The target is an acyl carrier protein from Actinomycetota, or possibly one domain of it.

Target sequence: MRKKGELVSDHTYEDRLAIREALQQFGRLNRPVAQLSDDSDLFAVGFTSHATVNVMLAIEDALDIEFPDELLNRSTFASIDSLAGAVQLSRGQL

Starting nanobody, numbered sequentially along the chain: EVQLVESGGGLVQPGGSLRLSCTTSTSISKFAFLGWYRQAPGKQRELVASILITGFADYADSMKGRFTISRDNARNTVFLEMNNLTTEDTAVYYCNAIRIIRRGKALDYWGQGTQVTVSS

Computed backbone of the complex, before any changes:
Amino acid sequence: MRKKGELVSDHTYEDRLAIREALQQFGRLNRPVAQLSDDSDLFAVGFTSHATVNVMLAIEDALDIEFPDELLNRSTFASIDSLAGAVQLSRGQL
Amino acid sequence: EVQLVESGGGLVQPGGSLRLSCTTSTSISKFAFLGWYRQAPGKQRELVASILITGFADYADSMKGRFTISRDNARNTVFLEMNNLTTEDTAVYYCNAIRIIRRGKALDYWGQGTQVTVSS
């Protein structure tokens, strides 16, 4: 638990770890998540629109956030980088 | 309680077309995910097509170019247009919807299915 001294920018490592674990557990990708860089195209390695919902739900649970509906699009789920950006937006939204 | 009702299945000749409909008992705009699955006898249920609330549509590789998913929010209906059908498309087709309620929690809904039979 890393709550002390936590800033918005301090979430970056924790966010990406949660994203990678959600992708490994629910992404149904055709290769191990450990082989992917943060900018790898997830749809090129077997990510589907159905899996995106399951991965999103796992991320929301792990990070205690809610994704706005407008972020449920292809560009959000295209990479670990884009997912990390969506997580940041969901914390600081409005 | 949310209910999904499929219609439009039936018997069609190879090369033919069908349009499946799935009507929801609540506003279709509340679902993050709408999808069509199918199950042929002796096979596992498989995803055919899906559409997210944003309009992002996706298809199984074998359905690309032949099948189109769309939604009509005014009629609370999701459609599957199926073209160039073959006997391998014979299956029960199921509508599926997912509504996100809150953090990490969703409700998953299934229709009863509609039979599609492709035979000469």

Every structure here is a model, and every verdict on binding is a prediction drawn from it, never a measurement.

## A32S+R103Y

Is A32S+R103Y, in the binder's CDR1 and CDR3, harmful or helpful to the complex? Harmful, the prediction says. Neither the starting design nor this variant docks reliably, so contacts offer no explanation, and neither edit can be blamed alone. The starting design remains the incumbent, our best so far.

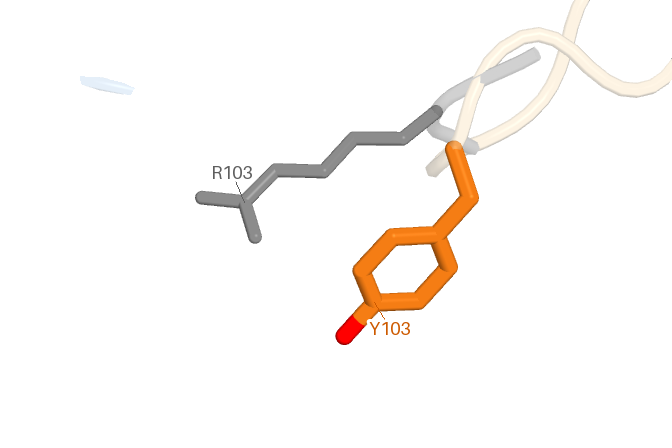
R103Y, with the old binder laid onto the new pose, has no target residue near enough to draw; close-ups show old side chains in gray, new ones in orange and target residues in blue. Throughout, dashed lines are the polar contacts of just the one model drawn; a bond that most other predictions lack is treated as absent in the text.

## D58N

If you tried D58N in CDR2, what would you anticipate? A decline in predicted binding. The edit removes a negative charge while keeping the shape, but the docking stays uncertain, so we cannot trace the loss to a contact.

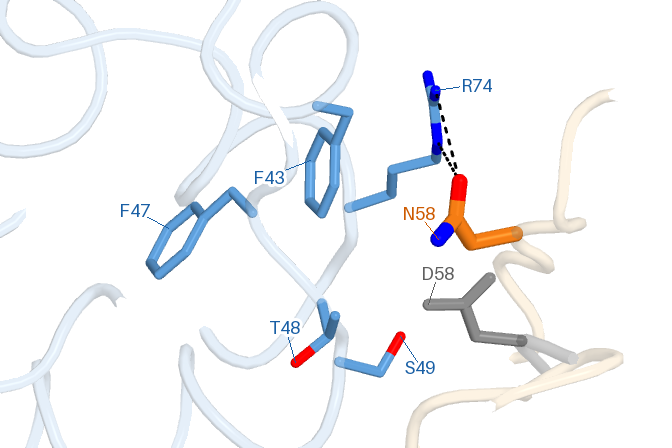
D58N with target Phe43, Phe47, Thr48, Ser49 and Arg74.

## F56D

Should we consider F56D, also in CDR2, a downgrade? No, it is predicted to be a lateral move. A small acid replaces an aromatic ring, yet the binder still finds no dependable placement. The incumbent stays.

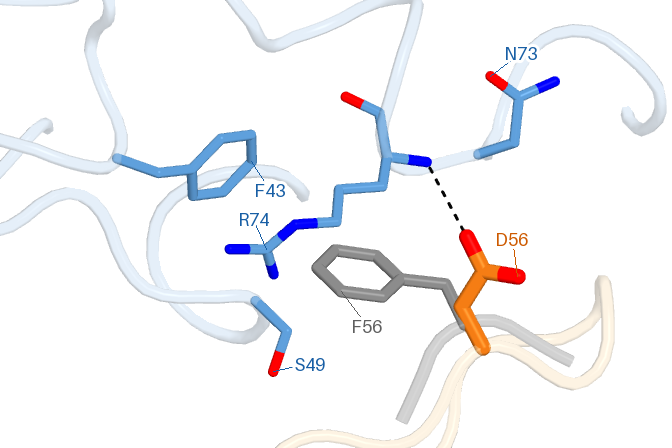
F56D with target Phe43, Ser49, Asn73 and Arg74.

## F56D+A106G

What happens if we go with F56D+A106G, pairing that edit with one in CDR3? Predicted binding improves, and this variant becomes the incumbent.

We now have an interface to read. Binder Asp56 rests against target Asn73 and hydrogen-bonds to the backbone of Arg74, while binder Gly106 only grazes target Leu57. Since F56D alone changed little, A106G makes the difference here, perhaps by letting CDR3 bend more freely. Whether it would help without Asp56 is untested.

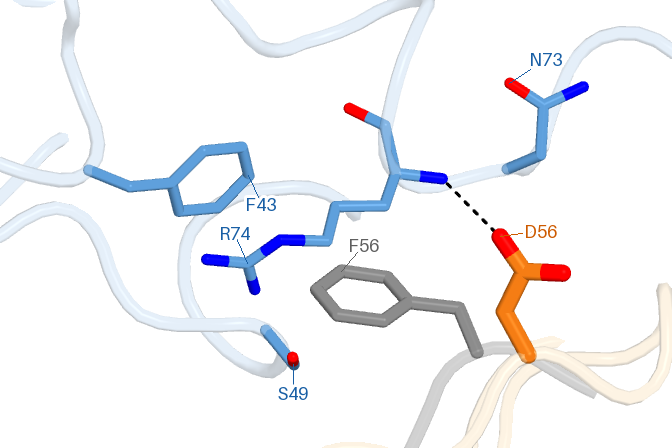
F56D, from the paired edit, with target Phe43, Ser49, Asn73 and Arg74.

## D58E

If we introduce D58E, should we expect the binder to improve? Yes, an improvement is predicted, and we carry it forward. Like the aspartate before it, binder Glu58 hydrogen-bonds to target Ser49 and forms a salt bridge with Arg74. Unchanged partners do not explain the gain, though the longer side chain may reach them more comfortably.

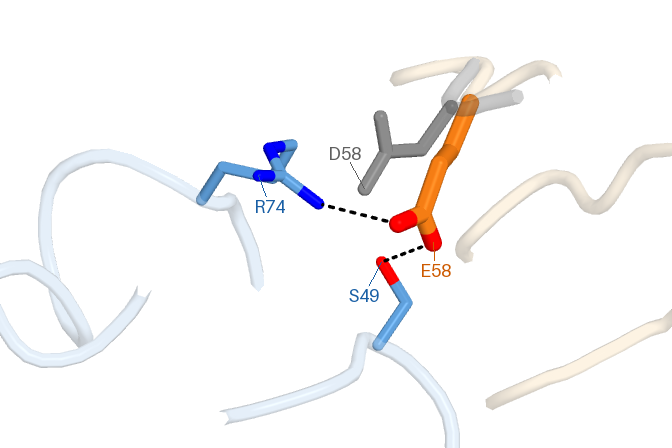
D58E with target Ser49 and Arg74.

## I53D

Does I53D, in CDR2, harm or help? It harms predicted binding severely. Binder Ile53 lies against target Asp69 and Leu72, and with aspartate there the model can no longer place the binder with confidence. The edit probably costs twice, removing hydrophobic contact with the leucine and setting one acid beside another.

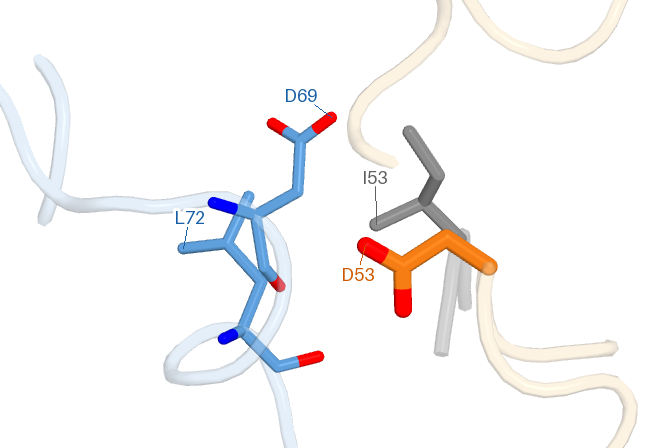
I53D, with the variant laid onto the earlier design's pose, beside target Asp69 and Leu72.

## L52T

What would you anticipate from L52T next door? A steep decline in modelled binding. Binder Leu52 sits against target Ser49 and Asn73, and threonine leaves the docking uncertain. Although both partners are polar, the space between them seems to need leucine's nonpolar bulk.

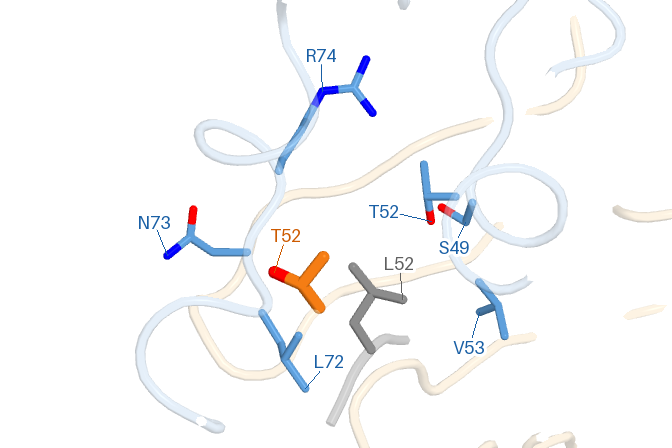
L52T with target Ser49, Thr52, Val53, Leu72, Asn73 and Arg74.

## D108E

Is D108E, in CDR3, a downgrade from the incumbent? No, it is a predicted upgrade, and we keep it. Binder residue 108 hydrogen-bonds to target His50 before and after. No new contact accounts for the gain, but the extra methylene may give that bond a better geometry.

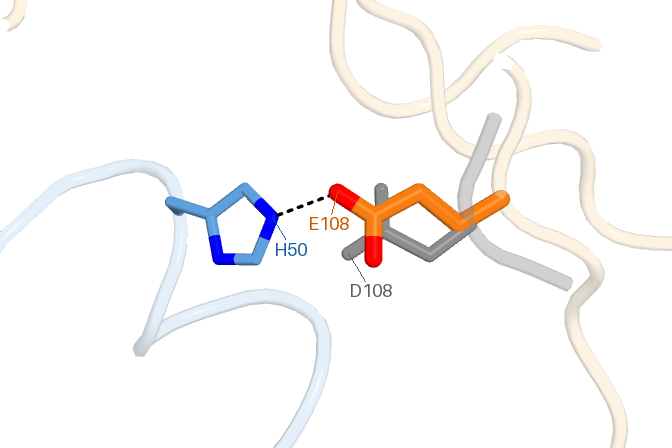
D108E with target His50.

## I53A

What happens to binding with I53A? It is predicted to become much weaker. Binder Ala53 holds no lasting contact where isoleucine met target Asp69 and Leu72. Binder Thr54 also loses target Glu70, and binder Ile98 loses target His50, although binder Tyr37 now touches and hydrogen-bonds to that histidine.

Alanine carries no charge, so repulsion is unlikely to be the whole story at this position. Both replacements point to a need for hydrophobic bulk.

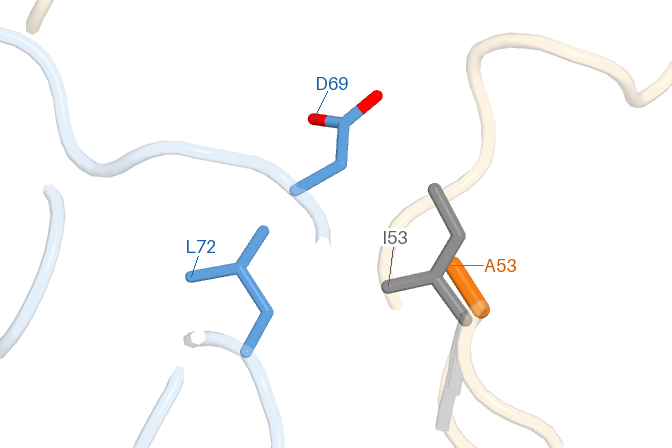
I53A with target Asp69 and Leu72.

## F33Y

Should we expect F33Y, in CDR1, to improve the binder? Yes, predicted binding improves, giving us a new incumbent. Either ring lies against target Ser49 and His50, and binder Glu58 actually loses a hydrogen bond to Ser49. The added hydroxyl may suit these polar surroundings, but the contacts do not show why it helps.

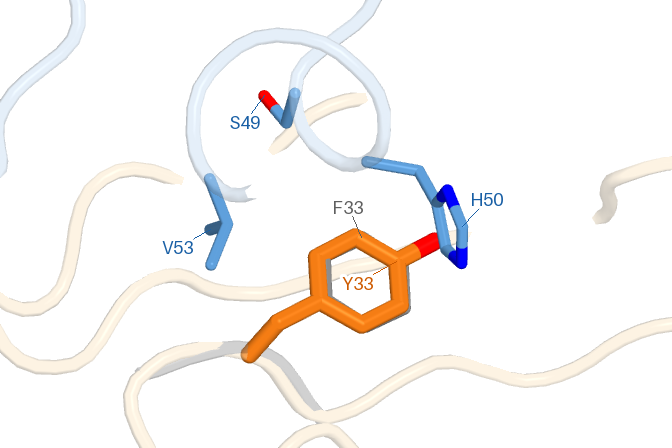
F33Y with target Ser49, His50 and Val53.

## G104L

Is G104L, in CDR3, harmful or helpful? Harmful, by the prediction. The backbone of binder Gly104 hydrogen-bonds to target Glu60, whereas leucine gives up that bond and merely brushes Leu57. Binder Ile100 gains target Val53, but binder Arg103 loses target Ile65. A side chain here may push the loop out of position.

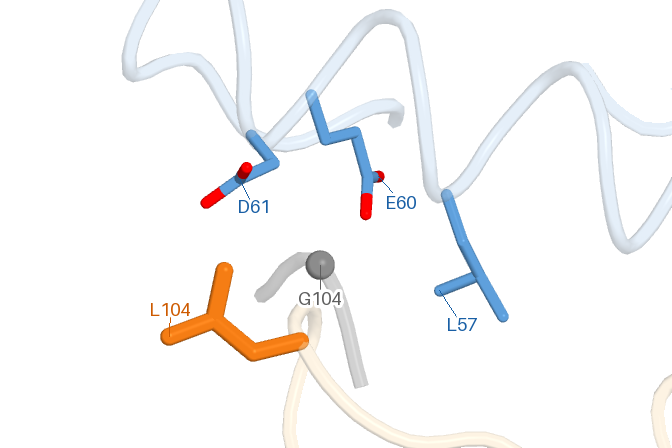
G104L with target Leu57, Glu60 and Asp61.

## T54A

If you tried T54A in CDR2, what would you anticipate? A predicted decline. Binder Thr54 touches target Glu70, Leu72 and Asn73 and hydrogen-bonds to the Leu72 backbone. Alanine keeps only Leu72, including a backbone-to-backbone bond. Binder Glu58 regains its bond to target Ser49, but binder Asp56 no longer lies against target Arg74. Alanine appears too small to cover this patch.

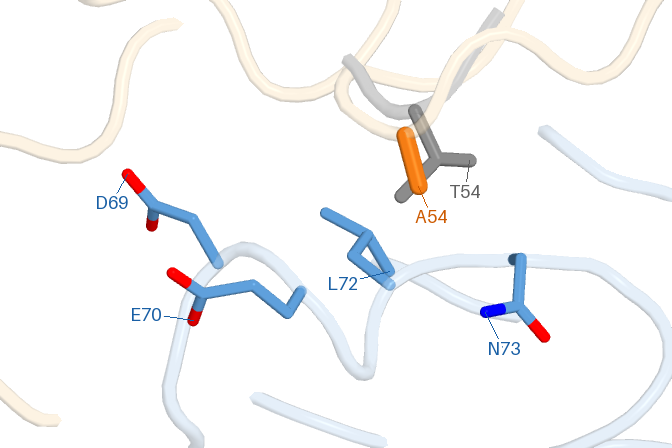
T54A with target Asp69, Glu70, Leu72 and Asn73.

## G104F

Should G104F count as a downgrade? Yes, the model ranks it below the incumbent. The new ring does lie against target Glu60 and Asp61, but the backbone bond to Glu60 goes, and binder Arg103 loses its close fit against target Glu60 and Asp64. Aromatic contact with these acids seems poor compensation.

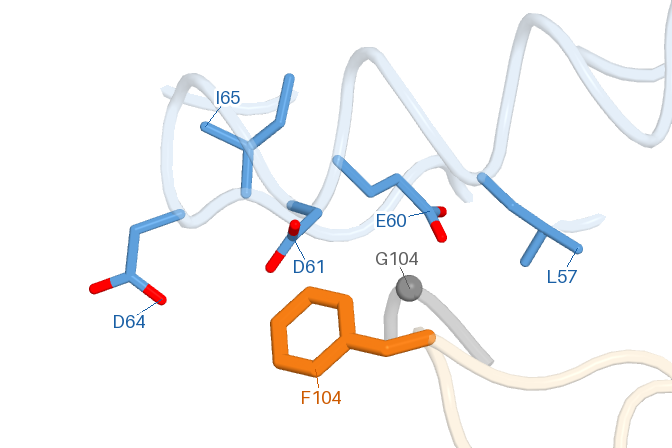
G104F with target Leu57, Glu60, Asp61, Asp64 and Ile65.

## R103K

What happens if we go with R103K in CDR3? Predicted binding is roughly unchanged, so the incumbent keeps arginine. Binder Lys103 preserves the salt bridge to target Asp64 and the contacts with Ile65 and Glu66. It loses Glu60, and binder Ile100 loses target Leu57, at little apparent cost. Either long, positive side chain seems to suit this acidic patch.

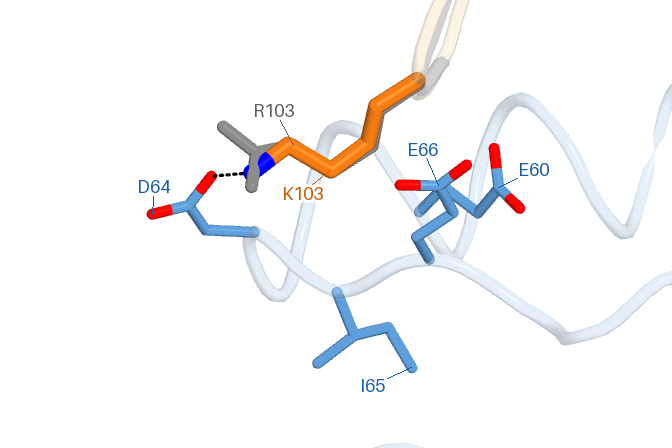
R103K with target Glu60, Asp64, Ile65 and Glu66.

## Y33L

If we introduce Y33L, should we expect improvement? No, a decline is predicted. Binder Leu33 still touches target Ser49 and His50, so the partners alone do not explain it. A flat ring may fit against the histidine better than a branched chain does.

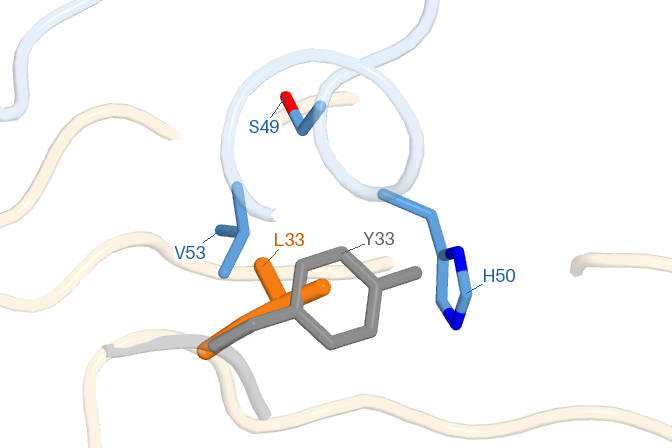
Y33L with target Ser49, His50 and Val53.

## Y33V

Does Y33V harm or help the complex? The predicted harm is large. Binder Val33 keeps target Ser49 and picks up Val53, but lets go of His50. Binder Glu58 bonds to Ser49 again and binder Ile100 reaches target Met56, without rescuing the variant. The order of tyrosine, phenylalanine, leucine and valine suggests that this position needs to reach His50, preferably with a ring.

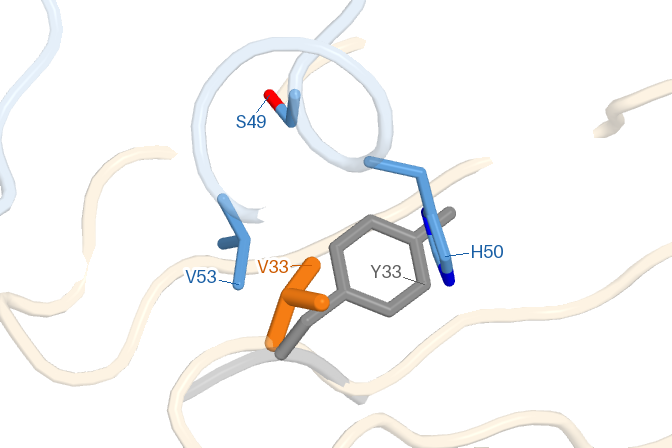
Y33V with target Ser49, His50 and Val53.

## S50N

What would you anticipate from S50N in CDR2? A sharp drop in predicted binding. Binder Ser50 only skims target Ser49, yet asparagine leaves the complex without a reliable arrangement. So light a contact hardly explains the loss. Perhaps there is no room for a larger side chain.

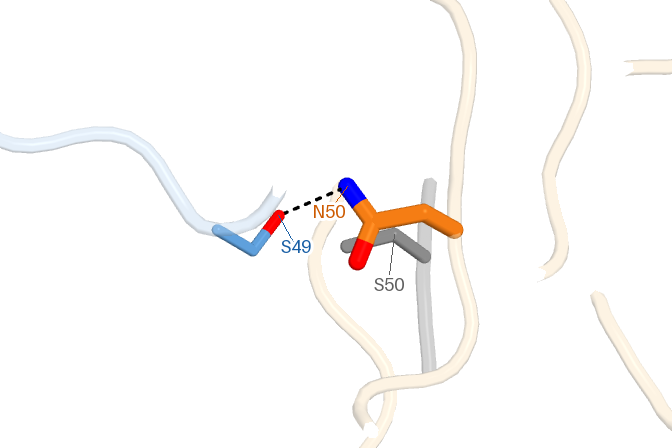
S50N with target Ser49.

## T54R

Is T54R a downgrade? Yes, according to the prediction. Binder Arg54 still touches target Glu70, Leu72 and Asn73, but the hydrogen bond to the Leu72 backbone disappears, and no salt bridge with Glu70 replaces it. Binder Ile53 loses target Asp69, while binder Ile100 gains target Met56. Threonine's advantage may be that it supplies both the coverage and the bond, where alanine and arginine each supply one.

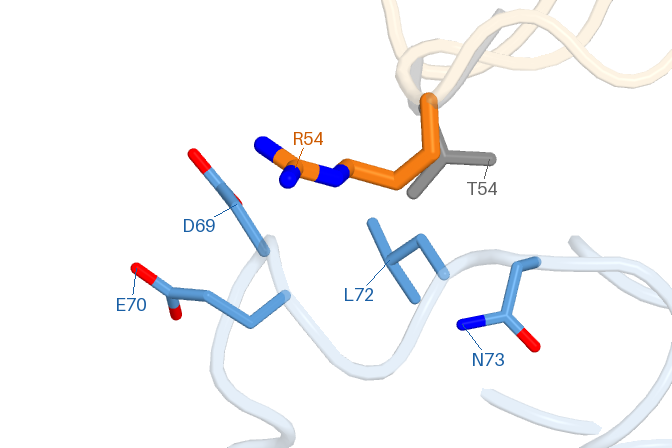
T54R with target Asp69, Glu70, Leu72 and Asn73.

## G104I

What happens to binding with G104I? It is predicted to weaken. Binder Ile104 makes no persistent contact, and the backbone bond to target Glu60 is gone. Binder Arg102 now forms a salt bridge with Glu60 and touches Glu66, and binder Ile100 meets target Val53, but binder Arg103 slips off target Glu60, Ile65 and Glu66. Every bulky replacement for this glycine breaks the same bond and disturbs Arg103, which suggests that glycine lets the loop sit close.

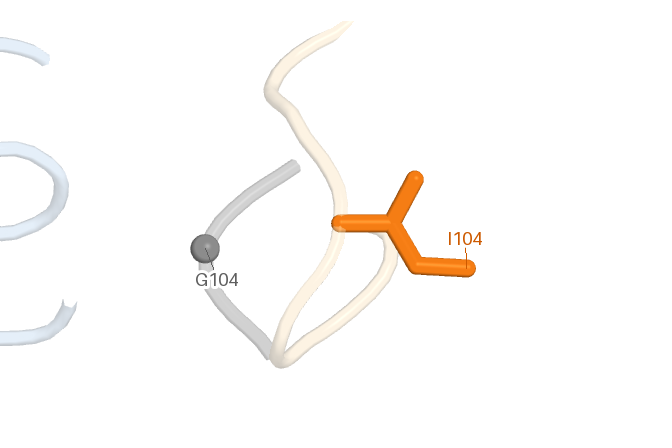
G104I, with the old binder laid onto the new pose and no target residue near enough to draw.

## What the target wants

The best design overall carries F33Y+F56D+D58E+A106G+D108E. Its modelled interface is confident, and its predicted binding is far better than the starting design's.

Its sequence: EVQLVESGGGLVQPGGSLRLSCTTSTSISKFAYLGWYRQAPGKQRELVASILITGDAEYADSMKGRFTISRDNARNTVFLEMNNLTTEDTAVYYCNAIRIIRRGKGLEYWGQGTQVTVSS

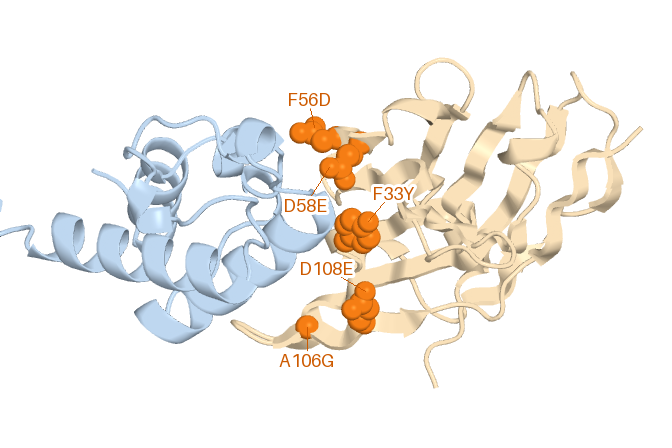
The whole final complex, with the target in pale blue, the binder in pale orange and the side chains that differ from the start as orange spheres.

Around target Ser49 and His50, the predictions favor an aromatic ring at binder position 33, ideally tyrosine, and glutamate at 108 to hydrogen-bond to the histidine. Binder Ala32, Ile98 and Ile100 add nonpolar contact across target His50, Val53 and Leu57, though none is tested alone.

Along target Asp69 to Arg74, they favor hydrophobic bulk at binder Leu52 and Ile53, and Thr54 for its fit and its bond to the Leu72 backbone. Binder Glu58 supplies the salt bridge to target Arg74, while binder Asp56, adopted together with Gly106, bonds to that arginine's backbone.

At the acidic patch from target Glu60 to Glu66, they favor arginine or lysine at binder position 103, followed by Gly104.

They argue against shrinking binder positions 33, 52, 53 or 54, putting an acid at 53 or arginine at 54, enlarging Ser50 to asparagine, and adding bulk at 104. Once the binder has a settled pose, every predicted gain comes from a conservative edit that keeps the residue's own partners.